# Fitting a nanobody to glycine cleavage system H protein

How do you bury greasy side chains without stranding the charges beside them? That is the problem at this site on the glycine cleavage system H protein of Apibacter, where leucines and phenylalanines lie among lysines and acidic residues. Our binder is a nanobody, numbered sequentially along its chain, as is the target.

Target sequence: MNIPSELLYSSKHIWIKIEGVTAHIGITDYAQKQLGDIIYVDINCIGGKLKIDEVFGTLEAIKTVSDLFMPINGKVLELNQELENLPTLVNTDPYGKGWIIKIELQDTTIDHLFNAEKYKELVN

Starting nanobody: QVQLVESGGGLVRTGGSLRLSCAASGSTSRILATKWYRQAPGLQREWIATIFGTGSVLYASSVEGRFTGSRENEETVYLYLNNLEPEDTAVYYCEVVYEGFLGGYWGQGTQVTVSS

The two are predicted to dock like this:
Amino acid sequence: MNIPSELLYSSKHIWIKIEGVTAHIGITDYAQKQLGDIIYVDINCIGGKLKIDEVFGTLEAIKTVSDLFMPINGKVLELNQELENLPTLVNTDPYGKGWIIKIELQDTTIDHLFNAEKYKELVN
Amino acid sequence: QVQLVESGGGLVRTGGSLRLSCAASGSTSRILATKWYRQAPGLQREWIATIFGTGSVLYASSVEGRFTGSRENEETVYLYLNNLEPEDTAVYYCEVVYEGFLGGYWGQGTQVTVSS
Repeated sequence: MNIPSELLYSSKHIWIKIEGVTAHIGITDYAQKQLGDIIYVDINCIGGKLKIDEVFGTLEAIKTVSDLFMPINGKVLELNQELENLPTLVNTDPYGKGWIIKIELQDTTIDHLFNAEKYKELVN
Repeated sequence: QVQLVESGGGLVRTGGSLRLSCAASGSTSRILATKWYRQAPGLQREWIATIFGTGSVLYASSVEGRFTGSRENEETVYLYLNNLEPEDTAVYYCEVVYEGFLGGYWGQGTQVTVSS
């Protein structure tokens, strides 16, 4: 199981890569294994300011549809448009080309998030 | 169906203590964590603690040192609220995170009221 040491993680299996005032967001390797092959990614919140635990989109896998929960307060700047034609990037490269949204940080509320060690404790 | 029941709330004077409990039932999946939140009237819900399946606890800075979480067993956790202040008045909710699901399950909440 791949859990990069430089990322932050939520209990809802969302990874966050903070890059100054912005962040990239996706689902973890653990989550994509639990869901199986992703066939559709539905994100329609671009430009919106979302709070922690608000739904920012959904993933459709073969067996289920799952909500995606916002891990930090942020304004959605971009969607990964490659996922429209190749949603399985979420499965094959969850921390790289499988990123889902890019956000602008709205505040510094991160106490609820896990480093890699705590996320390993959560899922092991 | 998954059910979560918070209990243990009530009216207590400033400086008092309460023990809240959260009991989960209705799922065969492993519980990864149980989280505690509170919501005061007119305010946003505040995360206050995460109790891992292992029993480790992560606390928000606003309650660290006064509140203690513990895991009784896989389905049941407690939150001990000590040295309560009027600002701790809120509905306290638990959320359970199951293996195999991205979302969480929530209870109905238990009211804690701290009087002066």

All structures and effects on binding here are a model's informed estimates, not measurements. Each step mutates the template, meaning the best design so far, and is compared with it.

## Around the target's C-terminal helix

What happens with p.Thr50Ser, in the binder's CDR2 loop?

Prediction: Computed binding goes down sharply. Thr50 only grazes target Phe114, yet with serine the model cannot settle on a pose. So light a contact hardly explains the loss; perhaps threonine's methyl group supports the binder's own structure.

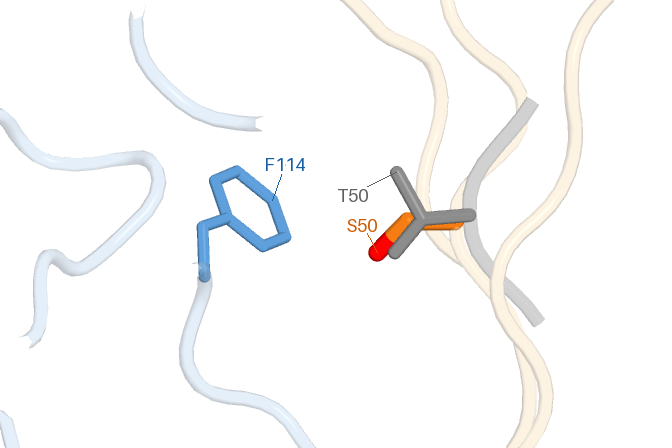
The p.Thr50Ser mutation near target Phe114, with the old side chain in gray, the new one in orange and target residues in blue. Each close-up shows one of several predicted models, with close polar atoms joined by dashes; some don't hold up in repeat predictions, and the text doesn't count them.

How does p.Ala33Pro, in CDR1, fare?

Prediction: The variant is a far poorer predicted binder. Ala33 brushes target Leu122, while the proline version has no reliable placement. Proline restricts the backbone and lacks an amide hydrogen, so the cost may lie in loop shape.

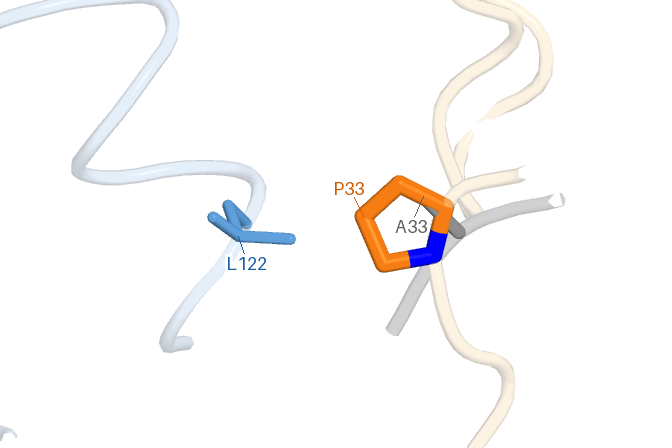
The p.Ala33Pro mutation near target Leu122.

## Two hydrophobic patches and the target's tail

What comes of pairing p.Phe52Leu in CDR2 with p.Leu102Phe in CDR3?

Prediction: The pair is predicted to stabilize the complex greatly, and it becomes the template. Leu52 keeps the old ring's contacts with target Phe114, Glu121 and Leu122, but not Lys118. Phe102, like the leucine it replaces, rests on target His13, Ala31 and Leu35, and it trades Ser66 for Gln34.

Elsewhere, binder Thr50 now packs against target Phe114 and binder Leu58 against target Lys118, while binder Lys35 stops packing on target Ser11. The hydrophobic surfaces may fit together better, but neither mutation can be credited alone.

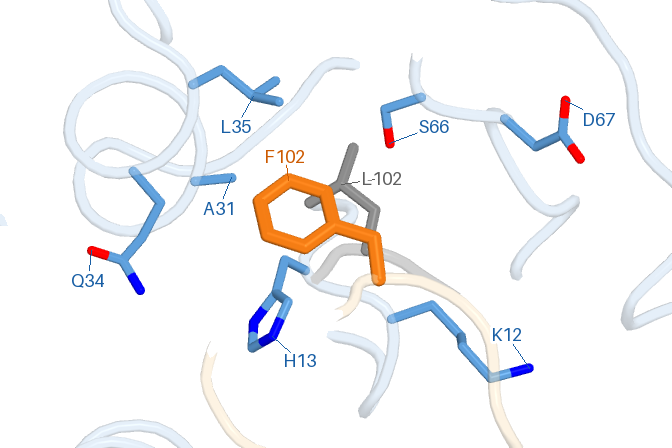
The p.Leu102Phe mutation among target His13, Ala31, Gln34, Leu35 and Ser66.

What does p.Arg30Gln do in CDR1?

Prediction: It is expected to reduce affinity severely. Arg30 hydrogen-bonds to the backbone of target Val123 and Asn124, at the end of the chain. Glutamine can donate hydrogen bonds too, but it is shorter and neutral, and it yields no dependable pose.

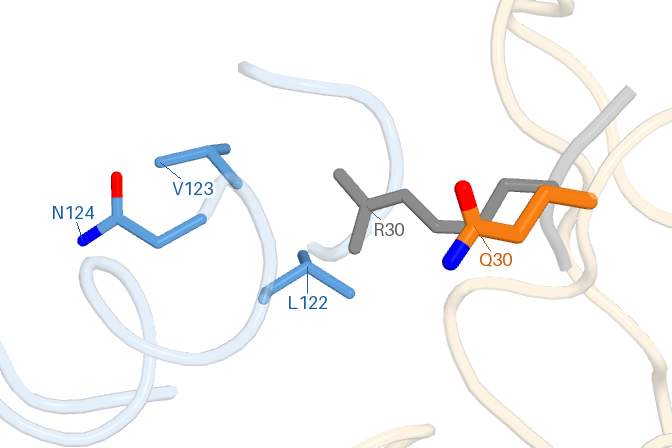
The p.Arg30Gln mutation beside target Val123 and Asn124.

And p.Arg30Leu, at the same position?

Prediction: Predicted binding is greatly reduced. Leucine's side chain cannot replace arginine's hydrogen bonds to the target's tail, and the docking becomes uncertain. Reach, positive charge or both seem to matter here.

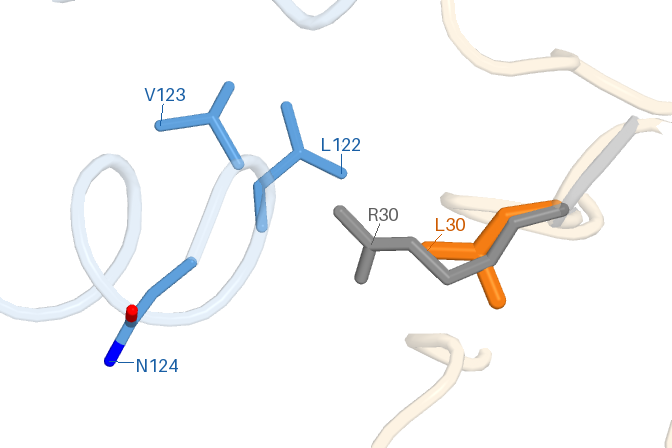
The p.Arg30Leu variant laid onto the template's pose, beside target Val123 and Asn124.

Back in CDR2, what is the effect of p.Leu52Asn?

Prediction: This mutation is predicted to destabilize the complex badly. Leu52 lies against target Phe114, Glu121 and Leu122, whereas the asparagine variant cannot be placed with confidence. The two side chains are similar in size, so the likely trouble is a polar amide on a largely greasy patch.

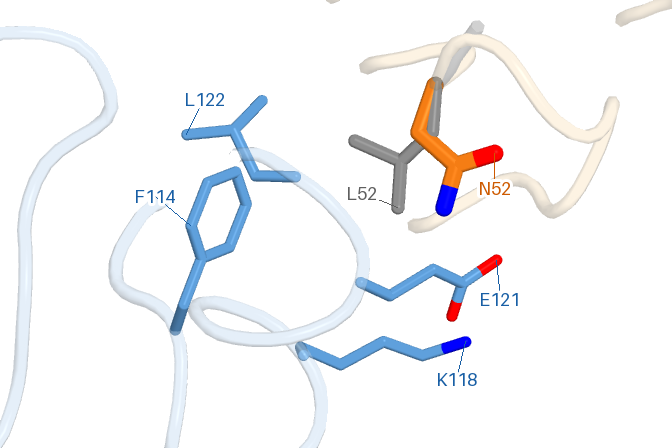
The p.Leu52Asn variant laid onto the template's pose, near target Phe114, Lys118, Glu121 and Leu122.

Where does p.Leu32Tyr, in CDR1, leave us?

Prediction: Computed binding falls steeply. Binder Leu32 packs against target Leu122, and with tyrosine no convincing arrangement emerges. The bulky ring may not fit where leucine does.

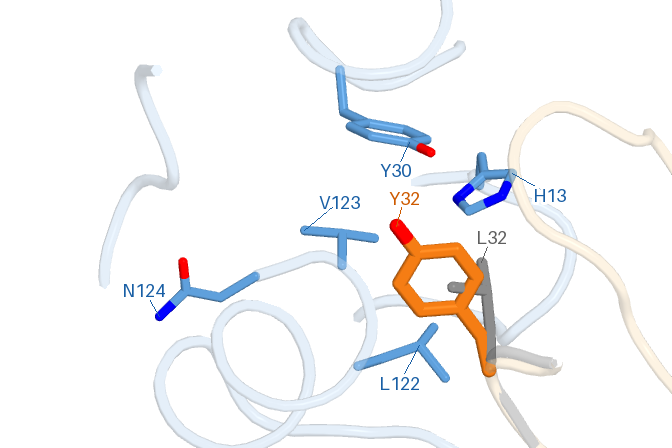
The p.Leu32Tyr variant laid onto the template's pose, near target His13, Tyr30 and Leu122.

## The CDR3 loop and the Phe114 patch

What does p.Gly103Asn bring to CDR3?

Prediction: Predicted binding is essentially unchanged, so the template keeps glycine. Gly103 skims target Lys12 and Phe69, while asparagine packs against Phe69. There is apparently room for a side chain, but an extra contact need not be an advantage.

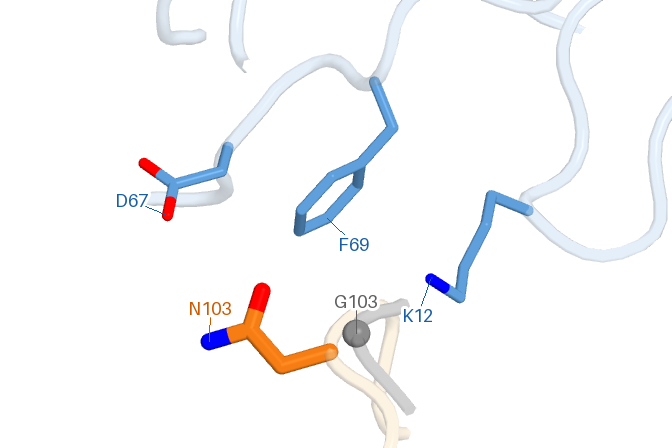
The p.Gly103Asn mutation near target Lys12, Asp67 and Phe69.

How about p.Leu58Met, in CDR2?

Prediction: The mutation is expected to enhance affinity, and it joins the template. Both residues pack against target Phe114 and Lys118, so no new partner accounts for the gain. Methionine's flexible, unbranched chain may follow the aromatic ring and lysine's hydrocarbon stem more closely.

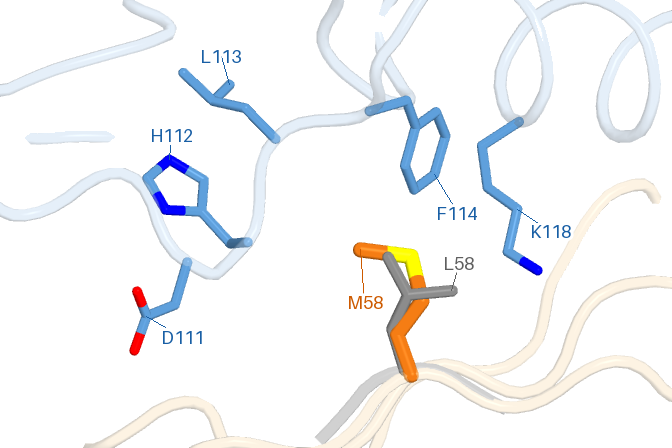
The p.Leu58Met mutation beside target Phe114 and Lys118.

What if CDR3 takes p.Phe102Tyr and p.Gly103Leu together?

Prediction: The double mutant is a poorer predicted binder. Phe102's packing on target His13, Ala31, Gln34 and Leu35 is lost, and neither new residue holds a steady contact. The loop seems to rearrange: binder Phe101 reaches target Leu35, and the backbone of binder Gly100 hydrogen-bonds to target Tyr30, while binder Glu99 loses its bond to that tyrosine. Either mutation, or both, could be responsible.

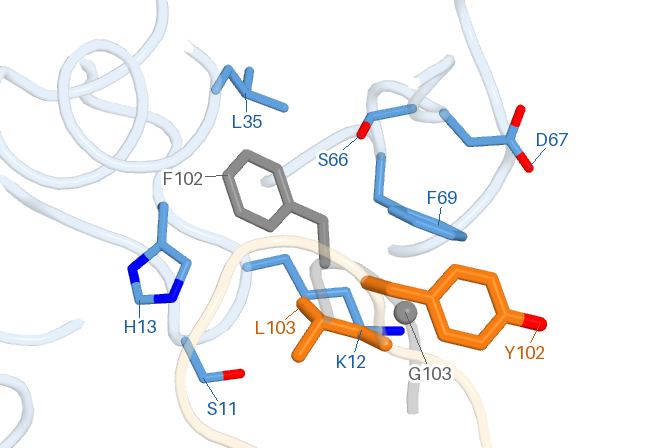
The p.Phe102Tyr and p.Gly103Leu mutations near target Lys12, His13, Leu35 and Phe69.

What does p.Phe102Gln do by itself?

Prediction: Computed binding goes down. Glutamine makes no lasting contact with the target, and the neighboring binder Phe101 takes over the packing on target His13, Ala31 and Leu35. That patch appears to prefer a hydrophobic occupant, though the stand-in does not make up the loss.

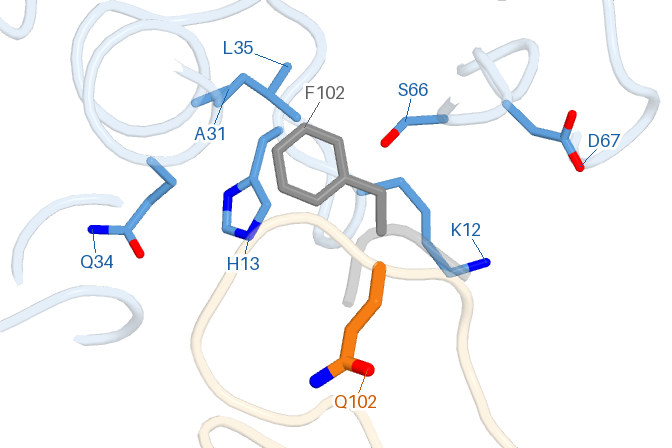
The p.Phe102Gln mutation near target His13, Ala31, Gln34 and Leu35.

## The Leu122 contact

How does p.Leu32Ile compare, in CDR1?

Prediction: It is predicted to destabilize the complex. Isoleucine still packs on target Leu122, but the hydrogen bond from binder Glu99 to target Tyr30 disappears. Branching closer to the backbone may disturb the local fit, with effects that reach CDR3.

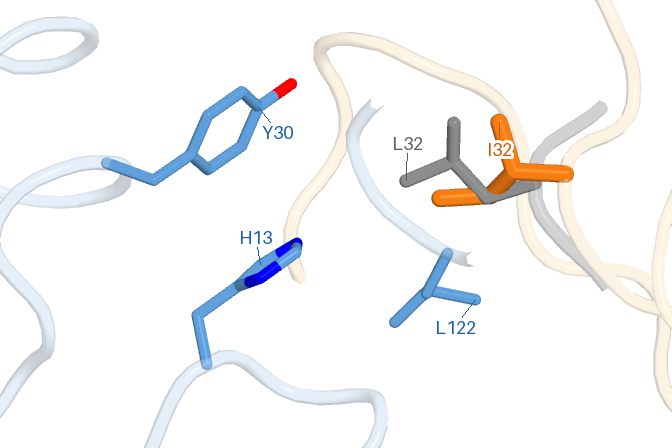
The p.Leu32Ile mutation near target His13, Tyr30 and Leu122.

And what of p.Leu32Thr?

Prediction: Predicted binding is reduced by a wide margin. Again the contact with target Leu122 survives and binder Glu99 lets go of target Tyr30, so the contacts alone do not explain the larger drop. Threonine branches like isoleucine but is smaller and more polar. Taken with tyrosine, these results suggest that both shape and hydrophobicity matter.

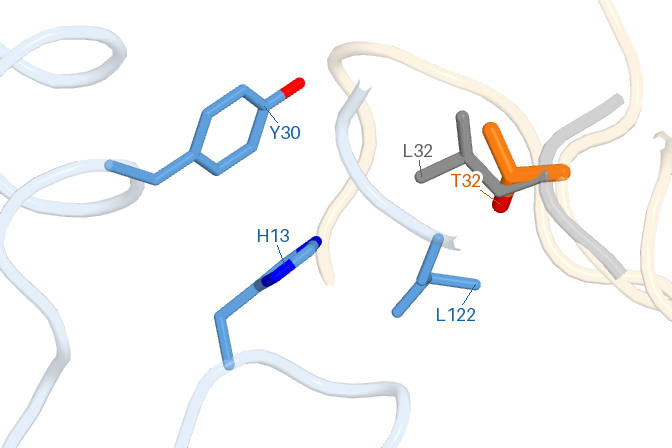
The p.Leu32Thr mutation near target His13, Tyr30 and Leu122.

## The polar edges of the site

What follows from p.Val97Leu, in CDR3?

Prediction: Computed binding goes up, and Leu97 enters the template. Valine hardly reaches target Ser11 and Lys12, while leucine packs against both. The extra carbon probably closes a gap, since even polar residues offer hydrocarbon surface to lean on.

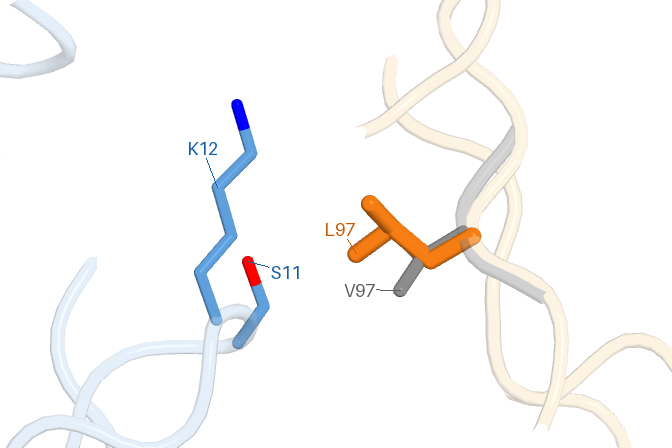
The p.Val97Leu mutation beside target Ser11 and Lys12.

What difference does p.Arg30Lys make in CDR1?

Prediction: Expected affinity stays about level, and the template retains arginine. Lysine keeps the hydrogen bond to the backbone of target Asn124 but gives up the one to Val123. Set beside glutamine and leucine, this suggests that a long, positively charged donor is what counts, perhaps because the target's terminal carboxylate is nearby.

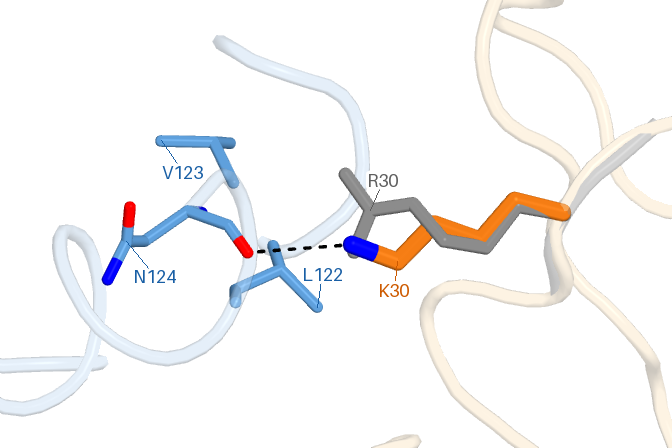
The p.Arg30Lys mutation beside target Val123 and Asn124.

How does p.Glu99Leu play out in CDR3?

Prediction: The mutation is expected to reduce affinity. In this template Glu99 makes only glancing contact with target Tyr30, and leucine packs against that ring. However, binder Leu52 and Met58, both now resting on target Lys118, lose that contact. A local gain may come at the cost of shifting the binder elsewhere.

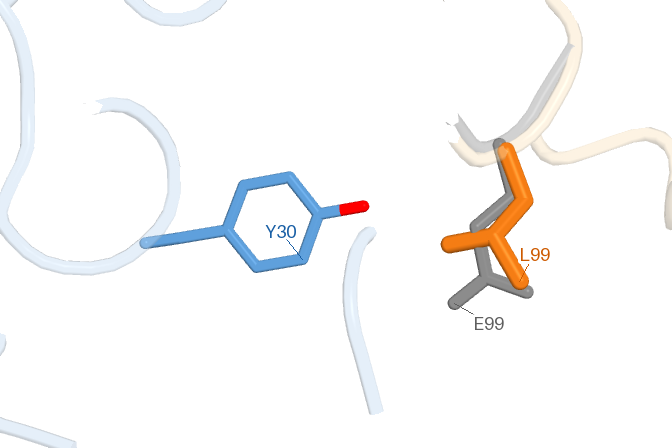
The p.Glu99Leu mutation beside target Tyr30.

## The resulting complex

The best design carries p.Phe52Leu, p.Leu58Met, p.Val97Leu and p.Leu102Phe. It is a far better predicted binder than the starting nanobody, and its interface is modelled with confidence.

Final nanobody: QVQLVESGGGLVRTGGSLRLSCAASGSTSRILATKWYRQAPGLQREWIATILGTGSVMYASSVEGRFTGSRENEETVYLYLNNLEPEDTAVYYCEVLYEGFFGGYWGQGTQVTVSS

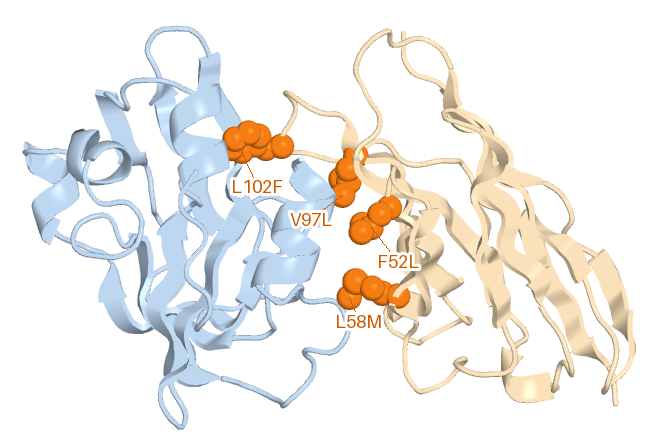
The whole final complex, with the target in pale blue, the binder in pale orange and side chains that differ from the start as orange spheres.

## What this target wants

The predictions favor well-fitted hydrophobic side chains in several places. Binder Leu52 and Met58 cover target Phe114 and Lys118, and Phe102 occupies the patch formed by target His13, Ala31, Gln34 and Leu35, although the choices at 52 and 102 were only made together. Leucine is preferred at binder position 32, against target Leu122, and at 97, against target Ser11 and Lys12. For the target's tail, binder position 30 calls for arginine or lysine.

Other contacts persist from the start but were never varied. Binder Thr54 and Ser56 hydrogen-bond to target Glu121, binder Lys35 to target Ser11, and binder Tyr37 to target Asp53. Binder Glu95 forms a salt bridge with target Lys12, despite lying near the like-charged Asp53. From the framework, Gln44 packs on target Lys51, and Trp47 on target Asp111 and His112.

On the binder, the predictions argue against polar amides at 52 or 102, neutral residues at 30, and bulky or beta-branched ones at 32. They also favor keeping Ala33, Thr50 and Glu99, a reminder that a residue with little direct contact may still be costly to replace.